# Fitting a helical minibinder to RibT

The site on RibT, a protein from Lactobacillaceae, posed a problem of mixed chemistry. Hydrophobic side chains lay beside exposed loop backbone and charged residues, so a binder had to cover greasy surface while accommodating polar groups that would otherwise face water.

Target sequence: MLLKYRTDYEKVAMGLLSFVPTLKKIDRLQAELQWYQESDQRQLLLWKDLNQDFSGIVGVEFRPGFVIVELIALTPAVRDTNQTTTILDELADMYPDDKLMGTLATTKVIAKWERAHDGK

Starting 90-residue binder: GEFALTKKRHRLFQIFLEEFQKVFSEEDSKTLVKLVEKIANALKNENEKGVLESIKEARKFVVEAAKKSGAEDEILAFLDNFIKYLKNVN

A model of the two together, with the target as the first chain:
């Protein structure tokens, strides 16, 4: 289940963001978190698994007609393609009037999701 | 129609250009802007041959520029997804 970021999730969000290879340093983690908070056109969402544990995080930026998936990360314990598909399905359901689109960093994940979503 | 410049296609071009500016040199980014403007102009004029030719030209440029970037696989995957989306976003 996707939940919008709140400031009381800061510690958990930083832990999840640390699984993004470019964000391992604490100053990078703090800057990334701040970047999402600086605009209402940016949103962090935490993913709660079936055990009620936060095991994923998604960062998005809104553009007219599009939701740009800037990052998606899972904990090592749940890292597989099935969880990524579930998260992106829920994200698409949350923003049904917009199209999900990747960046250079996320385009392969989005393309794989689109193939699995179509071929289901 | 099918070869028209829509608001969604214009926004998609803007997103496309912004993403490649992150990894292309200033000169290659300026060249890509001009190539995208050629596509947009062909769409505005509903010139089917012009649209197809300008897309082919822009694709060829991106493929060559991607070889220099150190991010070739990501660039080509993004380009393929972008072209697919451009075709479907009437």
């Amino acid at each position: 289940m996707l939940l919008k970021y709140r400031t009381d999730y800061e510690k958990v969000a930083m832990g999840l963001l640390s699984f993004v290879p470019t964000l391992k340093k604490i100053d990078r983690l703090q800057a990334e978190l701040q970047w999402y908070q600086e605009s209402d056109q940016r949103q962090l969402l935490l993913w709660k698994d079936l055990n009620q544990d936060f095991s994923g995080i998604v960062g998005v930026e809104f553009r007219p007609g599009f939701v740009i998936v800037e990052l998606i990360a899972l904990t090592p314990a749940v890292r597989d393609t099935n969880q990524t598909t579930t998260i992106l399905d829920e994200l698409a359901d949350m923003y049904p009037d917009d199209k999900l689109m990747g960046t250079l960093a996320t385009t392969k994940v989005i393309a794989k999701w689109e193939r699995a979503h179509d071929g289901k | 129609g099918e070869f028209a410049l829509t608001k969604k296609r214009h926004r998609l071009f803007q997103i496309f250009l912004e993403e490649f500016q992150k990894v292309f040199s200033e000169e290659d980014s300026k060249t890509l802007v001009k190539l995208v403007e050629k596509i947009a102009n062909a769409l505005k004029n509903e010139n089917e041959k012009g649209v197809l030719e300008s897309i082919k030209e822009a694709r060829k440029f991106v493929v060559e520029a991607a070889k220099k970037s150190g991010a070739e696989d990501e660039i080509l995957a993004f380009l393929d997804n972008f072209i697919k989306y451009l075709k479907n976003v009437n």

All structures and outcomes here were computed, and none was tested experimentally.

The starting binder met the target with helices 1 and 4. On helix 1, Leu12 and Ile15 lay against the target's strand residues Phe66 and Met101. On helix 4, Phe78 covered the target from Met101 through Leu104 and reached its Thr107. Each mutant was built from the best design so far and compared with it.

## E18Y

The E18Y mutant was predicted to bind worse than the start. Glu18, on binder helix 1, had formed a salt bridge with target Arg63, whereas tyrosine found no lasting partner. Losing the charge pair probably outweighed the hydrogen bonds that appeared between binder Asn81 and target Thr107. Glu18 stayed.

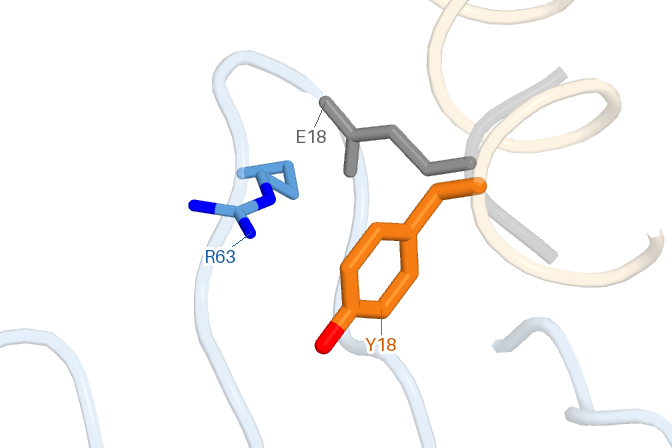
E18Y is shown beside target Arg63, with the old side chain gray, the new one orange and the target's residues blue. Only one of the repeated predictions is pictured each time, with dashes for its possible hydrogen bonds; the text counts only contacts that most of the models share.

## F78R + K84G

With F78R + K84G, the binder was expected to bind far less tightly. On its helix 4, Phe78 had covered the target's Met101 region, while Lys84 only grazed target Glu114 and Asp118. The mutant could not be placed reliably, so its contacts were unknown. Burying arginine's charge or loosening the helix with glycine could each have hurt, and both replacements were dropped.

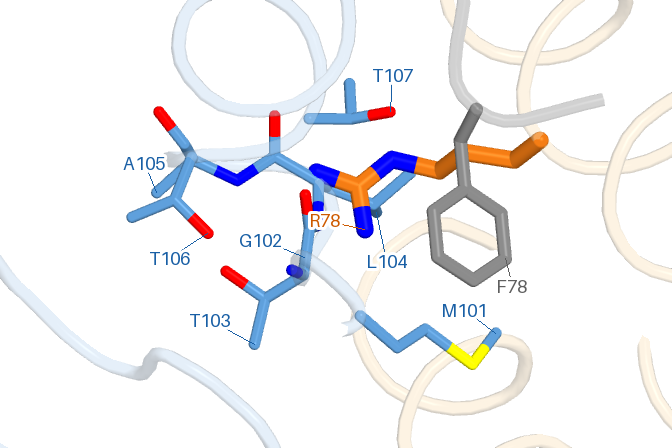
F78R is shown with the mutant laid onto the earlier pose, against target Met101 through Thr107.

## L12F

Against the best design so far, L12F came out worse in predicted binding. Leucine and phenylalanine at this helix 1 position both touched target Phe66 and Met101, and binder Asn81 again gained hydrogen bonds to target Thr107. The contacts did not explain the loss, though the larger ring may have fitted awkwardly. Leu12 was retained.

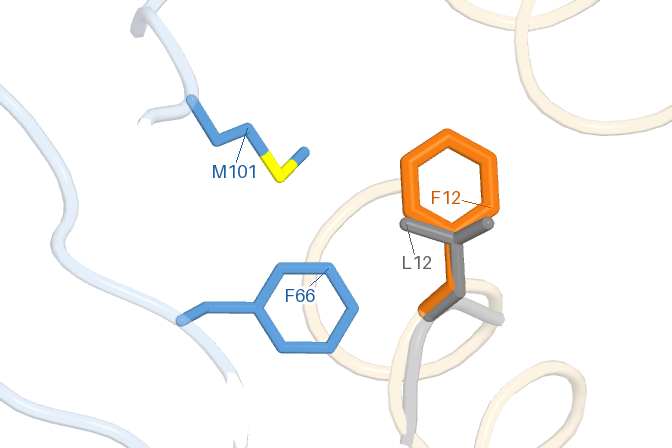
L12F is shown with target Phe66 and Met101.

## E19T + F20V

As a partner for RibT, E19T + F20V was modelled as inferior to the best design so far. On binder helix 1, Glu19 had touched target Thr103 and Leu104 and hydrogen-bonded to the latter's backbone. Threonine, perhaps too short for that bond, merely rested against target Leu104. Valine lost binder Phe20's faint contact with the same leucine. Either replacement could have been responsible, and neither was kept.

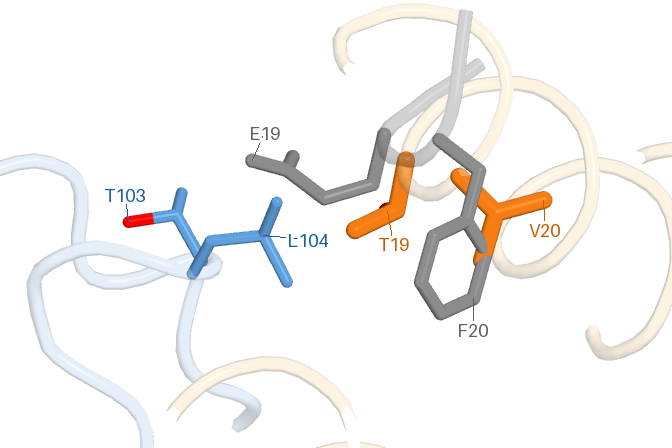
E19T + F20V is shown with target Thr103 and Leu104.

## R11A

R11A was predicted to favor complex formation. Alanine on binder helix 1 preserved arginine's contact with target Pro64, suggesting that the long charged chain was unnecessary there. Elsewhere, binder Lys8 reached target Gly65, binder Asp73 formed a salt bridge with target Lys108, and binder Asn81 hydrogen-bonded to target Thr107. The smaller residue may have let the helices settle more comfortably. This mutant became the best design so far.

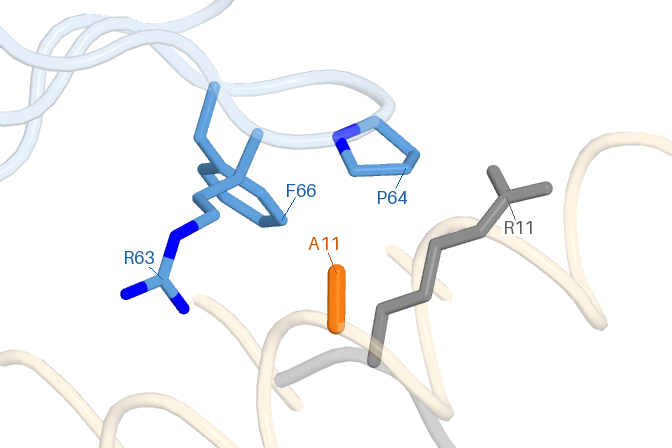
R11A is shown with target Arg63, Pro64 and Phe66.

## E74T + F78Y

The E74T + F78Y mutant was predicted to bind about as well as the R11A design. On binder helix 4, Thr74 touched target Leu104 as glutamate had. Binder Tyr78 stayed against target Thr103, Leu104 and Thr107 but lost Met101 and Gly102, perhaps shifting to accommodate its hydroxyl. The pair was not carried forward.

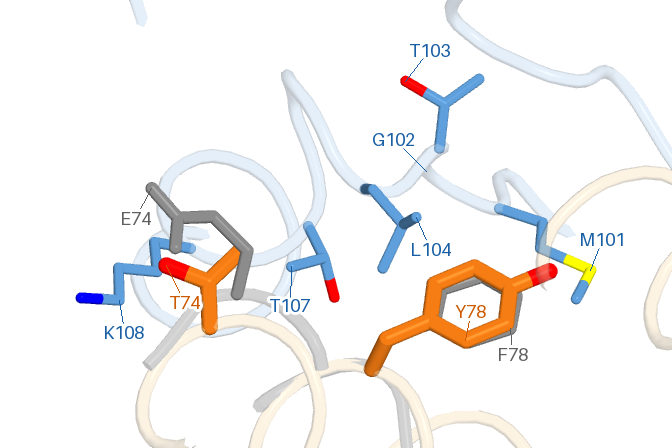
E74T + F78Y is shown with target Met101 through Leu104, Thr107 and Lys108.

## F78W

With F78W, the binder was expected to hold the target less tightly. Tryptophan retained most of phenylalanine's neighbors and hydrogen-bonded to the backbone of target Gly102, while binder Phe20 met target Leu104. These contacts gave no clear reason for the decline, although the bulkier indole may have strained the fit. Phe78 remained.

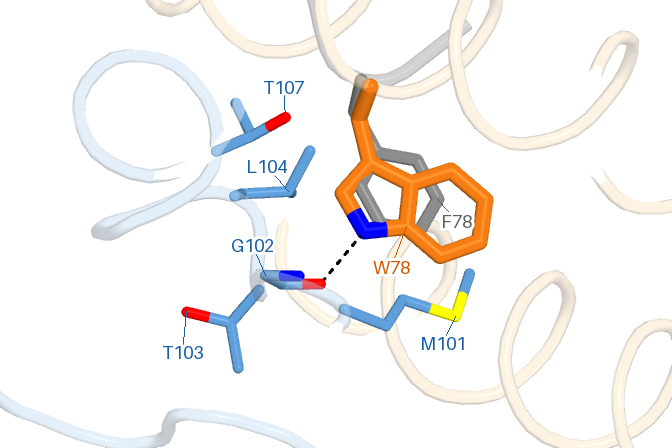
F78W is shown with target Met101 through Leu104 and Thr107.

## N81L

Compared with the best design so far, N81L improved predicted binding. Asn81, on binder helix 4, had hydrogen-bonded to target Thr107, whereas leucine lay against target Met101 and Glu114. Burying nonpolar surface plausibly repaid more than the lost bond, which had to compete with water.

Binder Glu74 also gained a salt bridge to target Lys108, and binder Phe20 met target Leu104, while binder Ile15 and Glu19 lost their packing against target Met101 and Leu104, respectively. N81L was carried forward alongside R11A.

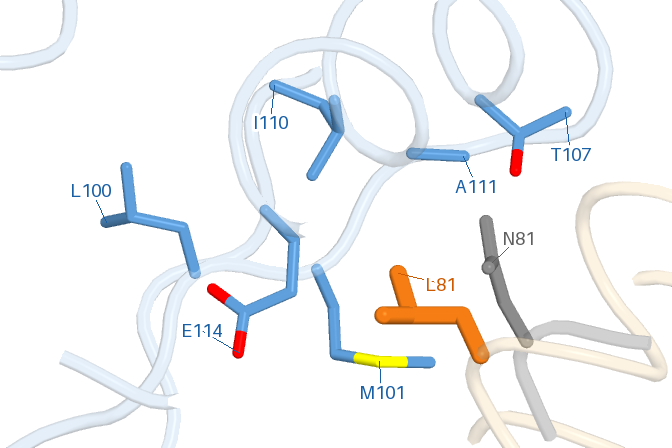
N81L is shown with target Leu100, Met101, Thr107, Ile110, Ala111 and Glu114.

## I15Q

I15Q left predicted complex formation about unchanged. Ile15, on binder helix 1, had touched target Arg63, Phe66 and Ile68. Glutamine touched target Ile68 and Met101 and hydrogen-bonded to the Gly102 backbone. Binder Leu81 reached target Ile110, but binder Asp73 lost its salt bridge and Phe78 its contact with target Gly102. Gains and losses apparently balanced, and Ile15 stayed.

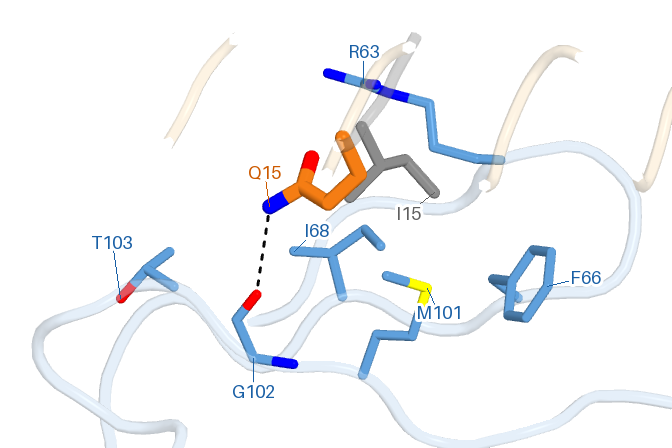
I15Q is shown with target Arg63, Phe66, Ile68 and Met101 through Thr103.

## G1S

The G1S mutant was computed to bind about the same as the best design so far. Neither glycine nor serine at the binder's amino terminus made a persistent contact with the target, so the added hydroxyl presumably had little to influence. Gly1 was retained.

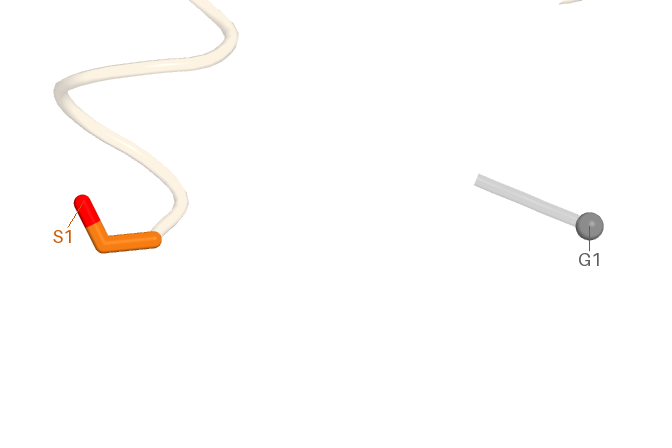
G1S is shown with the old binder laid onto the new pose and no target residue close enough to draw.

## F78Q

With F78Q, the binder was expected to bind about as tightly. Glutamine gave up much of the ring's packing but stayed against target Thr107, keeping a bond from its own backbone and adding hydrogen bonds to that threonine and the target's Gly102 backbone. Binder Ile15, Glu19 and Ala77 gained packing against target Met101, Leu104 and Thr107, respectively, while binder Asp73 lost its salt bridge. Well-placed polar bonds and help from neighbors seemed to compensate for the ring. Without a gain, Phe78 stayed.

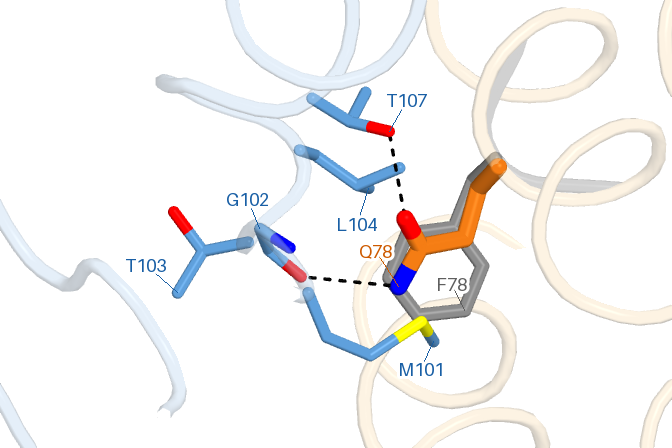
F78Q is shown with target Met101 through Leu104 and Thr107.

## K7E

Set against the best design so far, K7E was roughly equivalent in predicted binding. Both lysine and glutamate at this helix 1 position leaned on target Pro64. Proline offered no charge to pair with, which may explain why reversing the charge mattered little. The replacement was not kept.

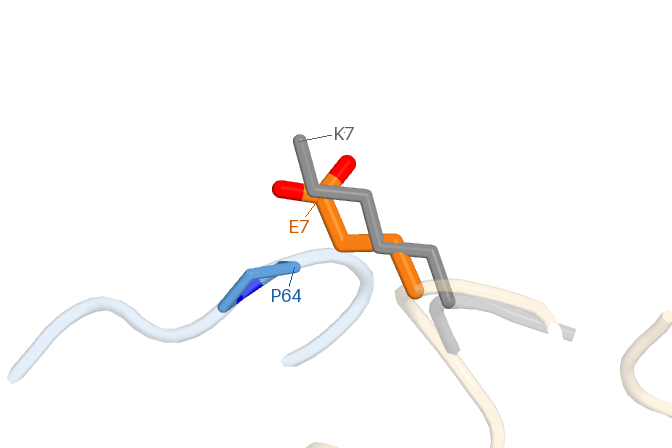
K7E is shown with target Pro64.

## E19Q + D73E

In modelled binding, E19Q + D73E was on par with the best design so far. Gln19, on binder helix 1, preserved the hydrogen bond to the target's Leu104 backbone and added packing against that residue. Glu73, on binder helix 4, maintained the salt bridge to target Lys108, and binder Ile15 regained target Met101. Each replacement seemed to conserve the useful feature, reach at position 19 and charge at 73. Neither was adopted.

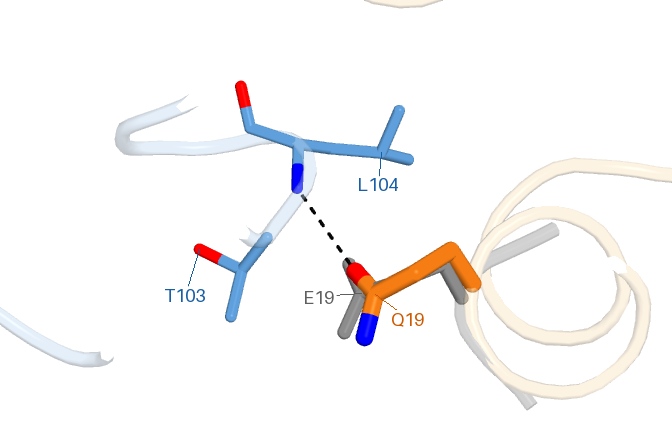
E19Q is shown with target Thr103 and Leu104.

## E19H + E74D

E19H + E74D was predicted to disfavor complex formation. Binder His19 still touched target Thr103 but lacked the bond to the Leu104 backbone. The shorter binder Asp74 kept its salt bridge to target Lys108 but lost packing against that lysine and Leu104. Binder Leu81 traded target Met101 for Ile110, binder Ile15 picked up that methionine, and binder Asp73 lost its salt bridge. A weaker grip around target Leu104 was a plausible cause, though neither replacement was tested alone. Both were discarded.

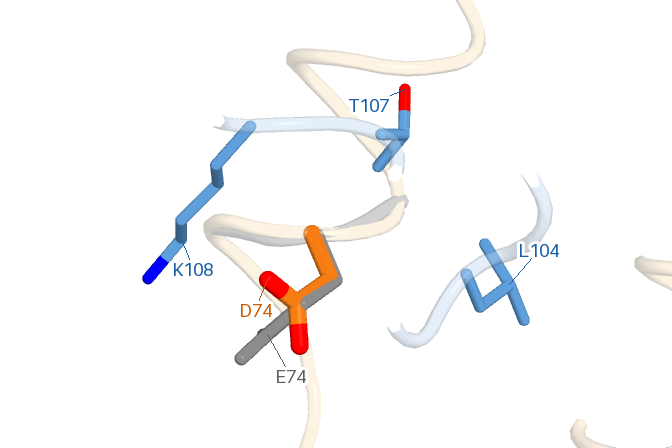
E74D is shown with target Leu104, Thr107 and Lys108.

## K84F

The K84F mutant was predicted to bind much like the best design so far. Lys84, on binder helix 4, by now formed a salt bridge with target Glu114. Phenylalanine lay against target Glu114 and Asp118, and its broader contact may have offset the lost charge pair. Lys84 remained.

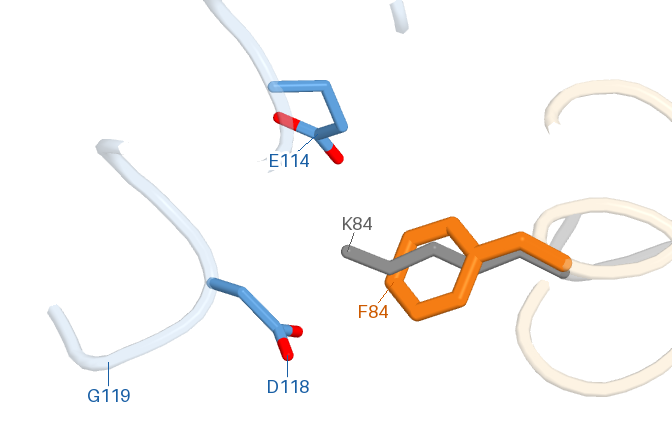
K84F is shown with target Glu114, Asp118 and Gly119.

## F20L + A77V

With F20L + A77V, the binder was expected to bind more tightly. Ala77, on binder helix 4, had only skimmed target Thr107, Lys108 and Ala111, whereas valine settled against the threonine and lysine. On binder helix 1, Leu20 touched target Leu104 less than phenylalanine had, but binder Glu19 and Ile75 gained packing there. Binder Asp73 lost its salt bridge. Valine may have filled a gap while leucine made room for neighbors, although their effects could not be separated. Both were carried forward.

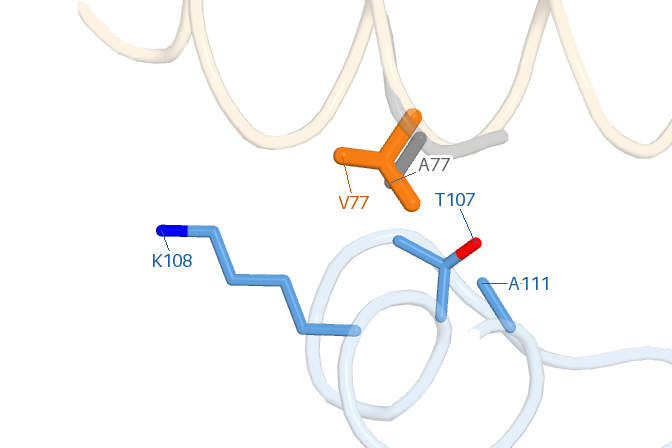
A77V is shown with target Thr107, Lys108 and Ala111.

## Y85F

Relative to the best design so far, Y85F came out about level in predicted binding. Tyr85, on binder helix 4, had hydrogen-bonded to target Glu114 and the Leu100 backbone. Phenylalanine lost those bonds but still covered target Phe66, Lys99, Met101 and Glu114, suggesting that the hydroxyl added little net benefit. Tyr85 was retained.

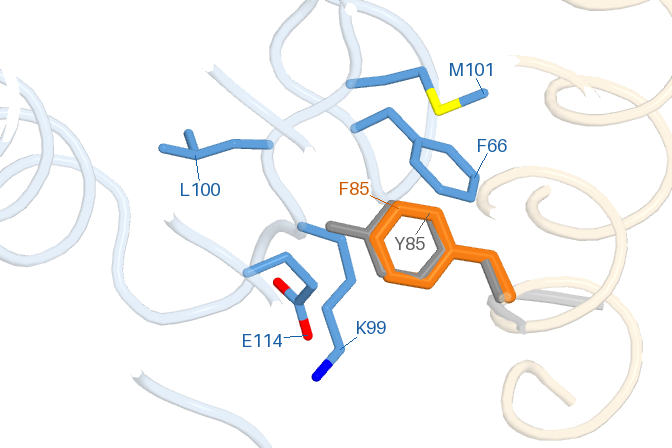
Y85F is shown with target Phe66, Lys99, Leu100, Met101 and Glu114.

## R11A + F20L + A77V + N81L

The best design overall carried R11A + F20L + A77V + N81L. It was predicted to bind far better than the start, with a confidently modelled interface.

Final sequence: GEFALTKKRHALFQIFLEELQKVFSEEDSKTLVKLVEKIANALKNENEKGVLESIKEARKFVVEAAKKSGAEDEILVFLDLFIKYLKNVN

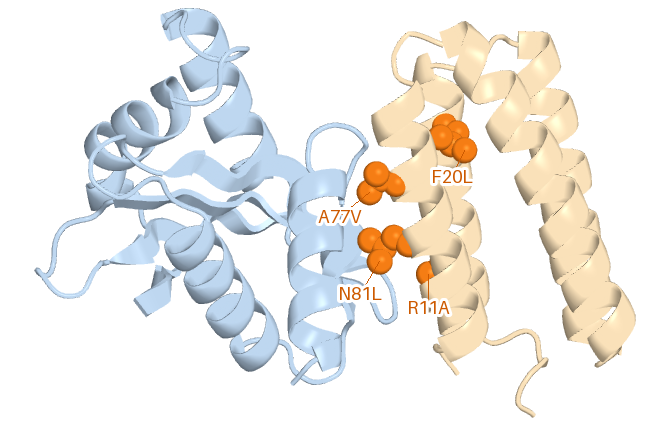
The whole final complex is shown with the target pale blue, the binder pale orange and the side chains that differ from the start as orange spheres.

## What RibT wanted from a binder

The predictions favored moderately sized nonpolar side chains across the interface: binder Leu12 against target Phe66 and Met101, binder Leu81 beside that methionine, and binder Val77, tested only with Leu20, against target Thr107 and Lys108. Near target Pro64, they preferred alanine to arginine at binder position 11. Binder position 85 accepted an aromatic ring with or without a hydroxyl. Binder Ile15 and Phe78 could each give way to a glutamine that bonded to the target's Gly102 backbone.

Among polar contacts, the predictions favored glutamate at binder position 18 opposite target Arg63. Paired replacements also suggested keeping glutamate or glutamine at binder position 19 to reach the target's Leu104 backbone. The binder changes they argued against were extra bulk, as in Phe12 or Trp78, removal of the charge at position 18, the pairs E19T + F20V and E19H + E74D, and above all Arg78 combined with Gly84.